Engineer: The target is a DUF4440 domain-containing protein: MFNLRNLLSACFCLALLAFGMTDATADPGDAPALSTTTRWIDGWNAHDAATLGNLMTPDVDFVLVSGMLLHGRQDFVHWHAQLFAGRYAKSVFKQDGKADFSLIQPDVALIHWRWSISGVDNPDGSPAPVYRGIFTWVLVRTDGNWLIRAAQNTIGQ
The starting binder is: MEIEMTEKEEKKVKFSYGDNESFEIMEMLITLNMLEAEGKVEVPDLEGLSPEEIKKRLNEILKEYLKGNPLIPMF

Co-folded model of the target and the binder:
């Protein structure tokens, strides 16, 4: 009985270590910040610009792959609504691997995460290739909510 | 919404960002101006052209470019 409990405890600890290595490195404020990538993917794959906008601060600085800066939640939402009305209407967004995050201050986080997107159409209606890239996000916490204050998007890899 | 463009880009096309045709032309122009800056395409003078004629000319350039090259994504 005691030896079986010790064996189960060792397996439980190993399973917790394997499962909890990503969880054990997070403090209570980090889990909501990390969920932002999942909420982006869910909002994108619903093709719902308003849902993506709810991830943004009102004064967000969002830099596209093209280098264009969208300033403010309203411009961000309008741009993405137009994408979903056009060549991105059937696109699928995915996260490649785990996000890399740093808690810079209690209410400020930095996230890097790799993405892929498929199902994009070229302007002539032919299928575009799968694109891959990396997001860098600066998140701020206001009233317990982590929102994207700044984003940089870079294509490649 | 206001799209930040250079004075040269504004002189090529003026339109409001509020309908699908205007957005399509703006997306193509942003893409083609980047490619022109890299020396990969040449964007013709669009002054005085209708939105339909602008779209036609920009699509012709894009179709030729796409034969050997992908476009960058716009998000």
């Amino acid at each position: 009985m005691f030896n079986l409990r010790n064996l189960l405890s060792a397996c439980f600890c190993l399973a917790l270590l394997a499962f909890g290595m990503t969880d054990a490195t997070a403090d209570p404020g980090d889990a909501p910040a990390l969920s932002t990538t999942t909420r982006w993917i869910d909002g994108w794959n619903a093709h719902d610009a308003a849902t993506l906008g709810n991830l943004m601060t009102p004064d967000v600085d969002f830099v596209l792959v093209s280098g264009m800066l969208l300033h403010g939640r309203q411009d961000f939402v309008h741009w993405h609504a137009q994408l979903f009305a056009g060549r991105y209407a059937k696109s699928v967004f995915k996260q490649d691997g785990k996000a890399d995050f740093s808690l810079i201050q209690p209410d400020v986080a930095l996230i890097h995460w790799r993405w892929s997107i498929s199902g994009v159409d070229n302007p002539d209606g032919s299928p575009a290739p799968v694109y891959r890239g990396i997001f860098t996000w600066v998140l701020v916490r206001t009233d317990g909510n982590w929102l994207i204050r700044a984003a940089q998007n870079t294509i490649g890899q | 919404m206001e799209i930040e463009m250079t004075e040269k880009e504004e002189k090529k096309v003026k339109f409001s960002y509020g309908d699908n045709e205007s957005f399509e032309i703006m997306e193509m122009l942003i893409t083609l101006n980047m490619l022109e800056a890299e020396g990969k395409v040449e964007v013709p003078d669009l002054e005085g052209l209708s939105p339909e004629e602008i779209k036609k000319r920009l699509n012709e350039i894009l179709k030729e470019y796409l034969k050997g090259n992908p476009l960058i994504p716009m998000f």

Analyst: All structures and binding effects here are computed estimates that would need confirming by experiment.

Engineer: Is the binder variant with Y17F and F75I going to bind the target worse?

Analyst: No, about equally, the prediction says. On the first helix, F17 lies against target H78 and W79 as tyrosine did. At the C-terminus, I75 keeps most of phenylalanine's hydrophobic pocket but loses target F93 and a backbone hydrogen bond to N153. The starting design remains the reference.

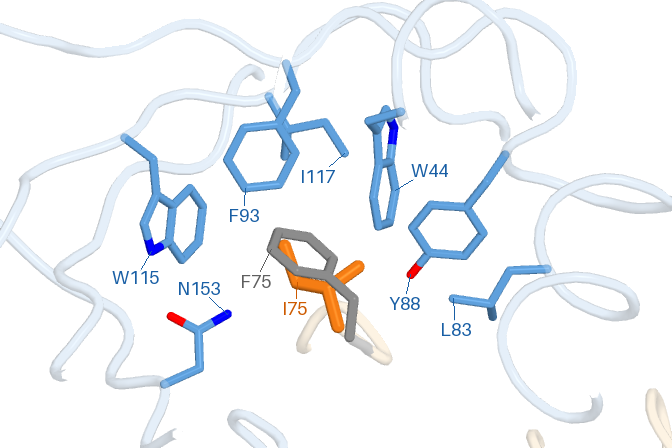
F75I among target W44, Y88 and F93, with the old side chain gray, the new one orange and target residues blue. These views use one predicted model apiece and draw its polar contacts as dashes; the text counts only contacts that most of the models share.

Engineer: Is P73M with M74Q better, worse or the same?

Analyst: Predicted worse, with no reliable placement. In the reference's tail, P73 rests against target V65, Y131 and I155, and M74 against S66 and W79. Losing proline's rigidity or methionine's hydrophobicity could explain it.

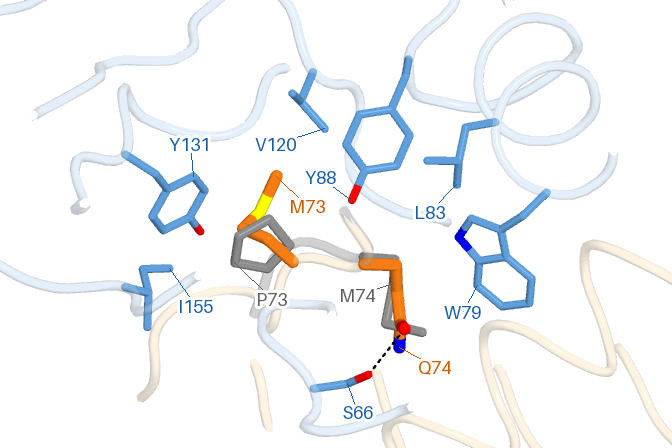
P73M and M74Q with target W79, Y131 and I155.

Engineer: What is the net effect of D19E and L71Y?

Analyst: Essentially none is predicted. Loop residue E19 only grazes target H78 and Q82. In the tail, Y71 keeps leucine's contact with target P123 and backbone hydrogen bond to Y131, and adds R87, while binder Y17 loses target H78. Neither edit is kept.

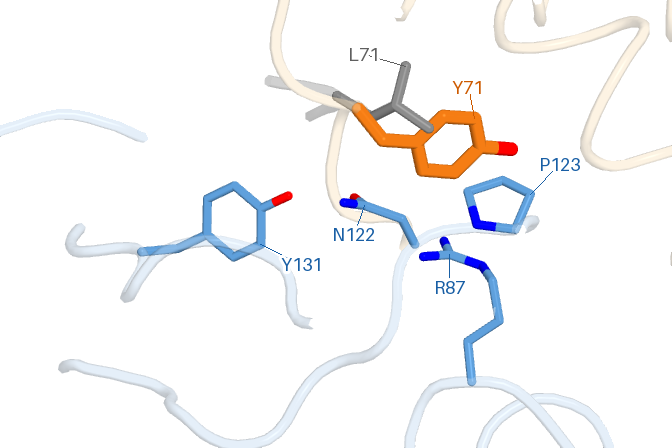
L71Y beside target R87, P123 and Y131.

Engineer: Do Y17F and E42K favour or disfavour the complex?

Analyst: Neither, as modelled. F17 loses steady contact with target H78 and W79, apparently at little cost, and loop position 42 has no lasting contact with either charge.

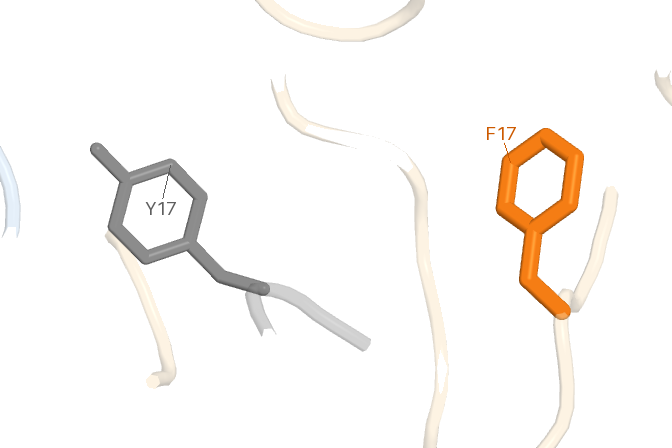
Y17F, with the old binder overlaid on the new pose and no target residue close enough to draw.

Engineer: What's the verdict on D19E with I72V?

Analyst: No real change in predicted binding. E19 brushes target Q82, and the smaller V72 trades target S66 for V65. Binder M1 and I3 each lose a contact, and the reference stands.

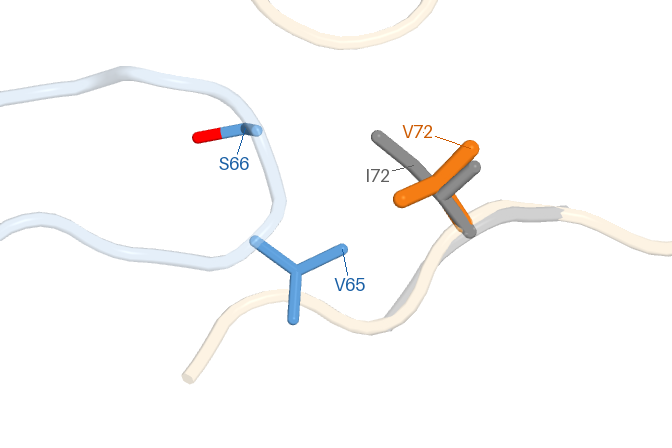
I72V next to target V65 and S66.

Engineer: Would L66N and F75Y compromise the binder's hold?

Analyst: Likely so: the prediction is worse and the pose uncertain. Asparagine replaces a third-helix leucine lying against target N122, and tyrosine adds a hydroxyl that the hydrophobic pocket may not accommodate. Either could be responsible.

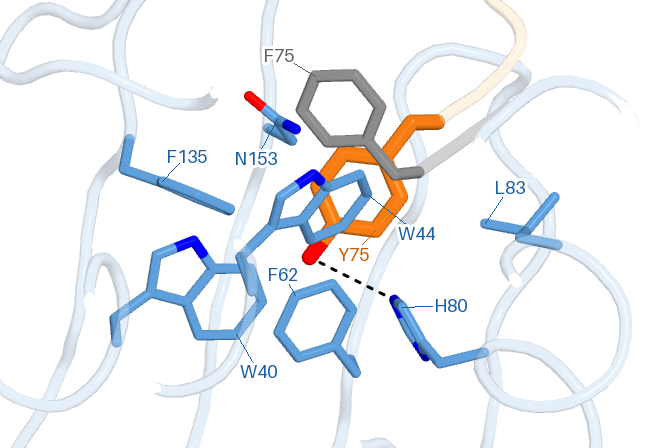
F75Y with target W44, H80 and F135.

Engineer: Will I3H with I30Y bind worse?

Analyst: No, it is predicted to bind better. On the second helix, I30 touched only target M68; Y30 also reaches S66 and hydrogen-bonds to M68's backbone. H3 gives up isoleucine's contacts with target M68 and W79. That suggests tyrosine supplies the gain, though it isn't isolated. Both edits enter the reference.

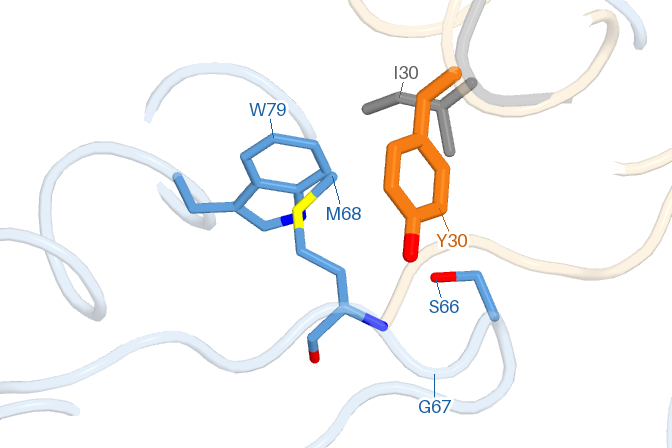
I30Y beside target S66, G67 and M68.

Engineer: How do L71K and F75I compare with that reference?

Analyst: Far worse in the prediction, with no dependable pose. Lysine puts a charge where leucine met target P123, while isoleucine removes the pocket's aromatic ring. Weakening two tail contacts together may be too much.

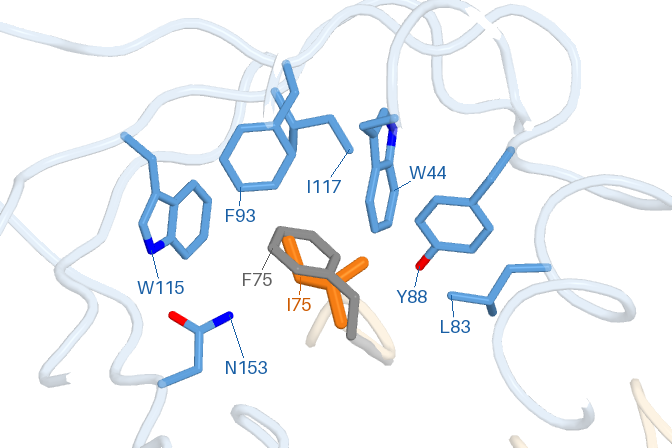
F75I with target W44, Y88 and F93.

Engineer: What do D19M and F75L do to binding overall?

Analyst: A net loss is predicted. M19 drops aspartate's faint touch on target Q82. L75 keeps the backbone hydrogen bonds but misses target Y88, and binder M74 loses target S66. Leucine may fill the pocket less completely.

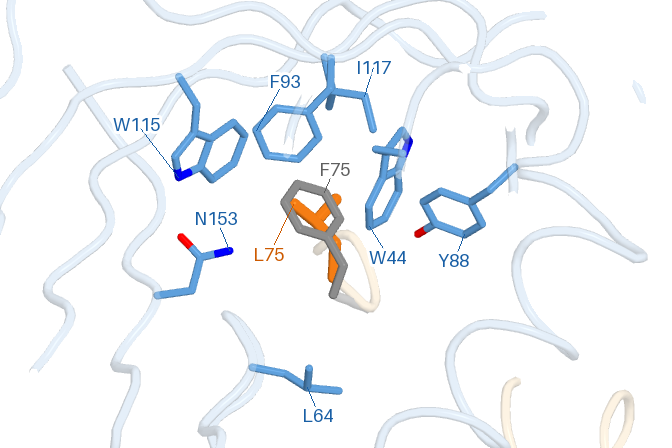
F75L among target Y88, F93 and W115.

Engineer: Is complex formation favoured by Y30S and F75I?

Analyst: It is predicted to be strongly disfavoured, and the binder's position is unresolved. Serine is probably too short to reproduce tyrosine's contacts with target S66 and M68, and the pocket residue shrinks as well.

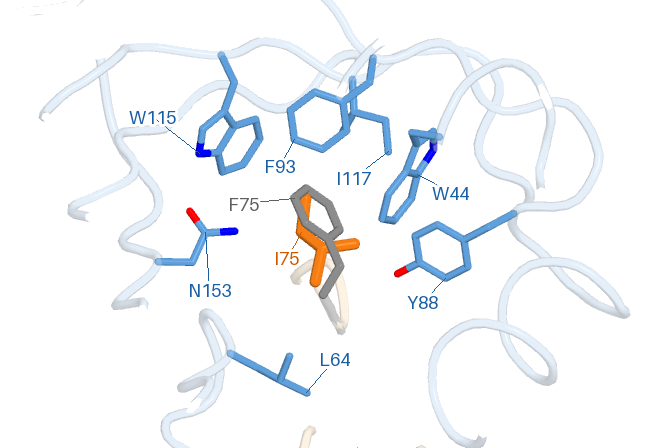
F75I with target W44, L64 and W115.

Engineer: And the verdict on L62F with F75E?

Analyst: Much weaker predicted binding, without a trustworthy pose. Phenylalanine enlarges a third-helix residue touching target P123. The likelier problem is glutamate, since burying a charge among hydrophobic side chains is costly.

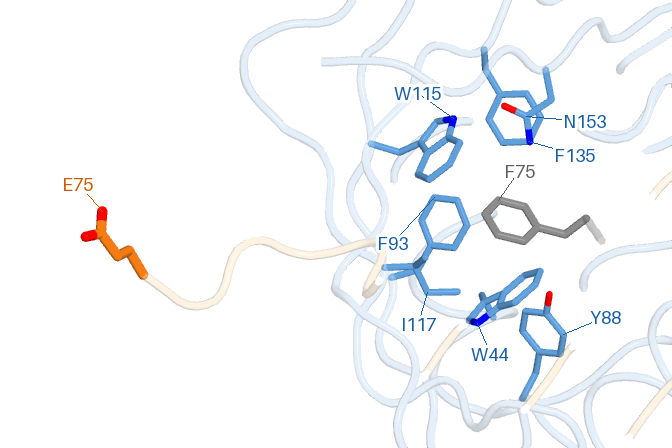
F75E overlaid on the reference's pose, with target W44, F93 and W115.

Engineer: Would Y30M and F75W loosen the hold?

Analyst: Yes, greatly, by the prediction, and no placement is convincing. Methionine cannot donate tyrosine's hydrogen bond to target M68, and tryptophan may be too bulky for the pocket.

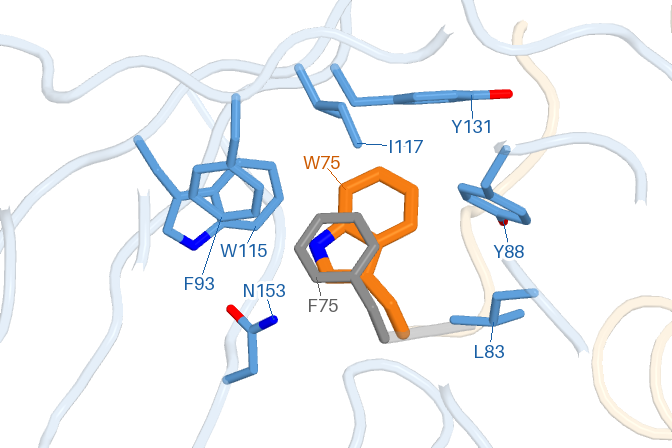
F75W with target Y88, F93 and W115.

Engineer: Is Y17H with L71Q going to bind worse?

Analyst: Yes, far worse as computed, with the pose in doubt. Y17 lay against target H78 and L71 against P123. As with lysine, a polar replacement may suit position 71 poorly, but histidine could contribute too.

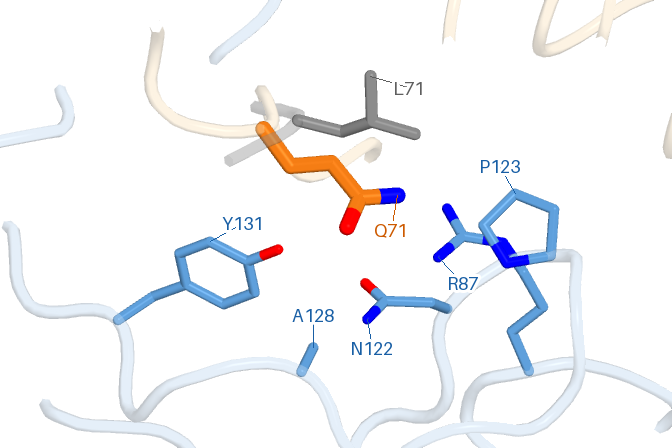
L71Q near target R87, P123 and Y131.

Engineer: Are Y17K and Y30F better, worse or the same?

Analyst: Predicted worse. K17 loses target H78, and binder N20 loses a hydrogen bond to target Q82. F30 still meets target S66 and M68 but lacks the hydroxyl to bond with M68's backbone. Both tyrosines stay.

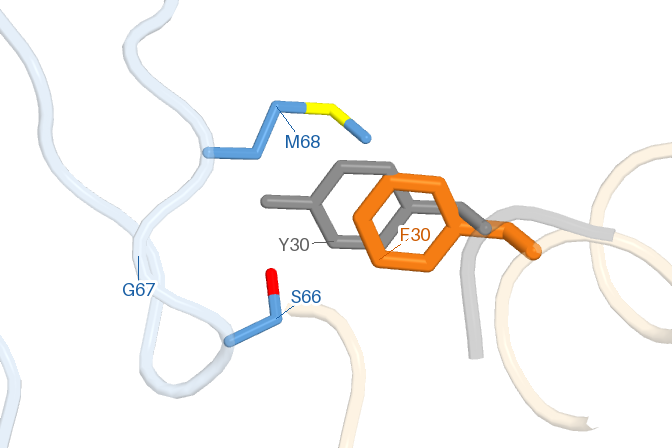
Y30F beside target S66, G67 and M68.

Engineer: What is the net effect of K12M and E27Y?

Analyst: A large predicted gain. On the first helix, K12 had no steady contact, whereas M12 settles against target M68 and W79. On the second, Y27 exchanges glutamate's salt bridge with target R87 for contact with W79. Binder E9, V13 and S16 gain target M68, D75 and H78 respectively, although binder M26 loses W79 and Y30 loses S66 and its hydrogen bond. Covering this hydrophobic patch plausibly seats the first helix better. Both edits enter the reference.

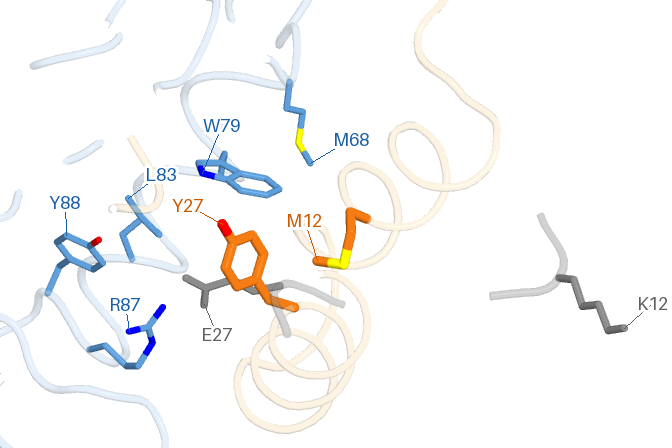
E27Y and K12M around target M68, W79 and R87.

Engineer: On this reference, do Y17F and F75I favour the complex?

Analyst: They are predicted to disfavour it strongly, though the same pair was neutral earlier. Y17 now lies along target Q74, D75 and H78, hydrogen-bonding to D75's side chain and backbone; F17 merely skims H78 and Q82. I75 again loses target F93 and N153, and binder E9 and M12 lose their contacts. The hydroxyl probably matters more in this arrangement.

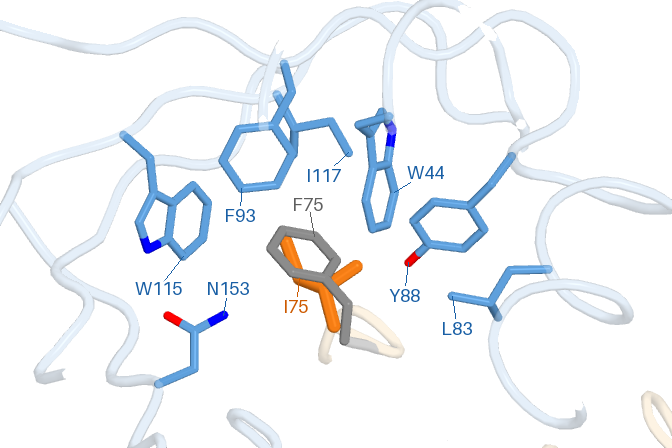
F75I among target Y88, F93 and N153.

Engineer: What's the verdict on K67E and N69L?

Analyst: Much weaker predicted binding, with no settled pose. Neither original residue steadily touches the target, so contacts don't explain it. They sit where the third helix leads into the tail, whose shape might be disturbed.

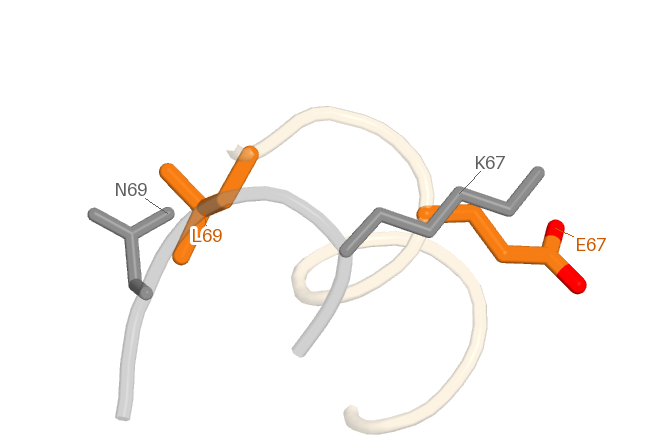
K67E and N69L overlaid on the reference's pose, with no target residue close enough to draw.

Engineer: Would M26Q and F75I compromise the hold?

Analyst: Yes, severely, according to the prediction. Position 26, on the second helix, has no steady target contact before or after. I75 loses target F93 but keeps its backbone bonds, and binder E9 and M12 again come away. That recurring loss suggests F75I contributes, though glutamine might also disturb the binder's own packing.

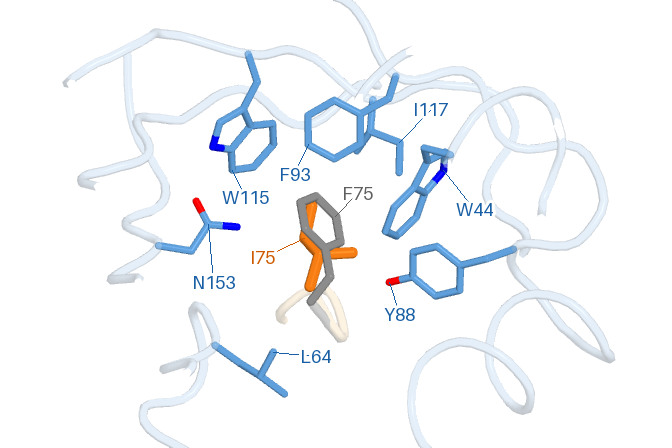
F75I with target F93, W115 and N153.

Engineer: Which design comes out best, and what does this target want?

Analyst: The reference carrying I3H, K12M, E27Y and I30Y is predicted to bind far better than the start, with a confidently modelled interface: MEHEMTEKEEKMVKFSYGDNESFEIMYMLYTLNMLEAEGKVEVPDLEGLSPEEIKKRLNEILKEYLKGNPLIPMF

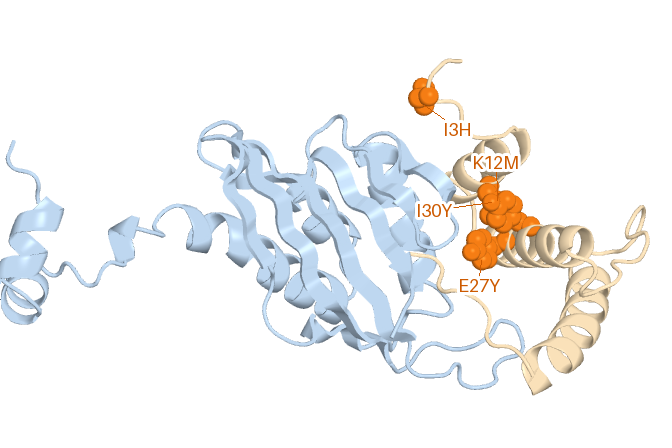
The final complex, with the target pale blue, the binder pale orange and changed side chains as orange spheres.

The predictions favour a tail ending in F75, enclosed by target W44, Y88, F93, W115 and I117, with backbone hydrogen bonds to V65 and N153. No variant replacing it improved, although each carried a second edit. Before it, they favour P73, M74 and a large, mostly nonpolar residue at 71 against target P123.

On the helices, they favour hydrophobic cover for target M68 and W79 from binder M12, Y27 and Y30, with Y17 hydrogen-bonding to target D75. They argue against charge or a size change at 75, lysine or glutamine at 71, and replacing the tyrosines at 17 and 30. Changes just before the tail also deserve caution, even where nothing touches the target.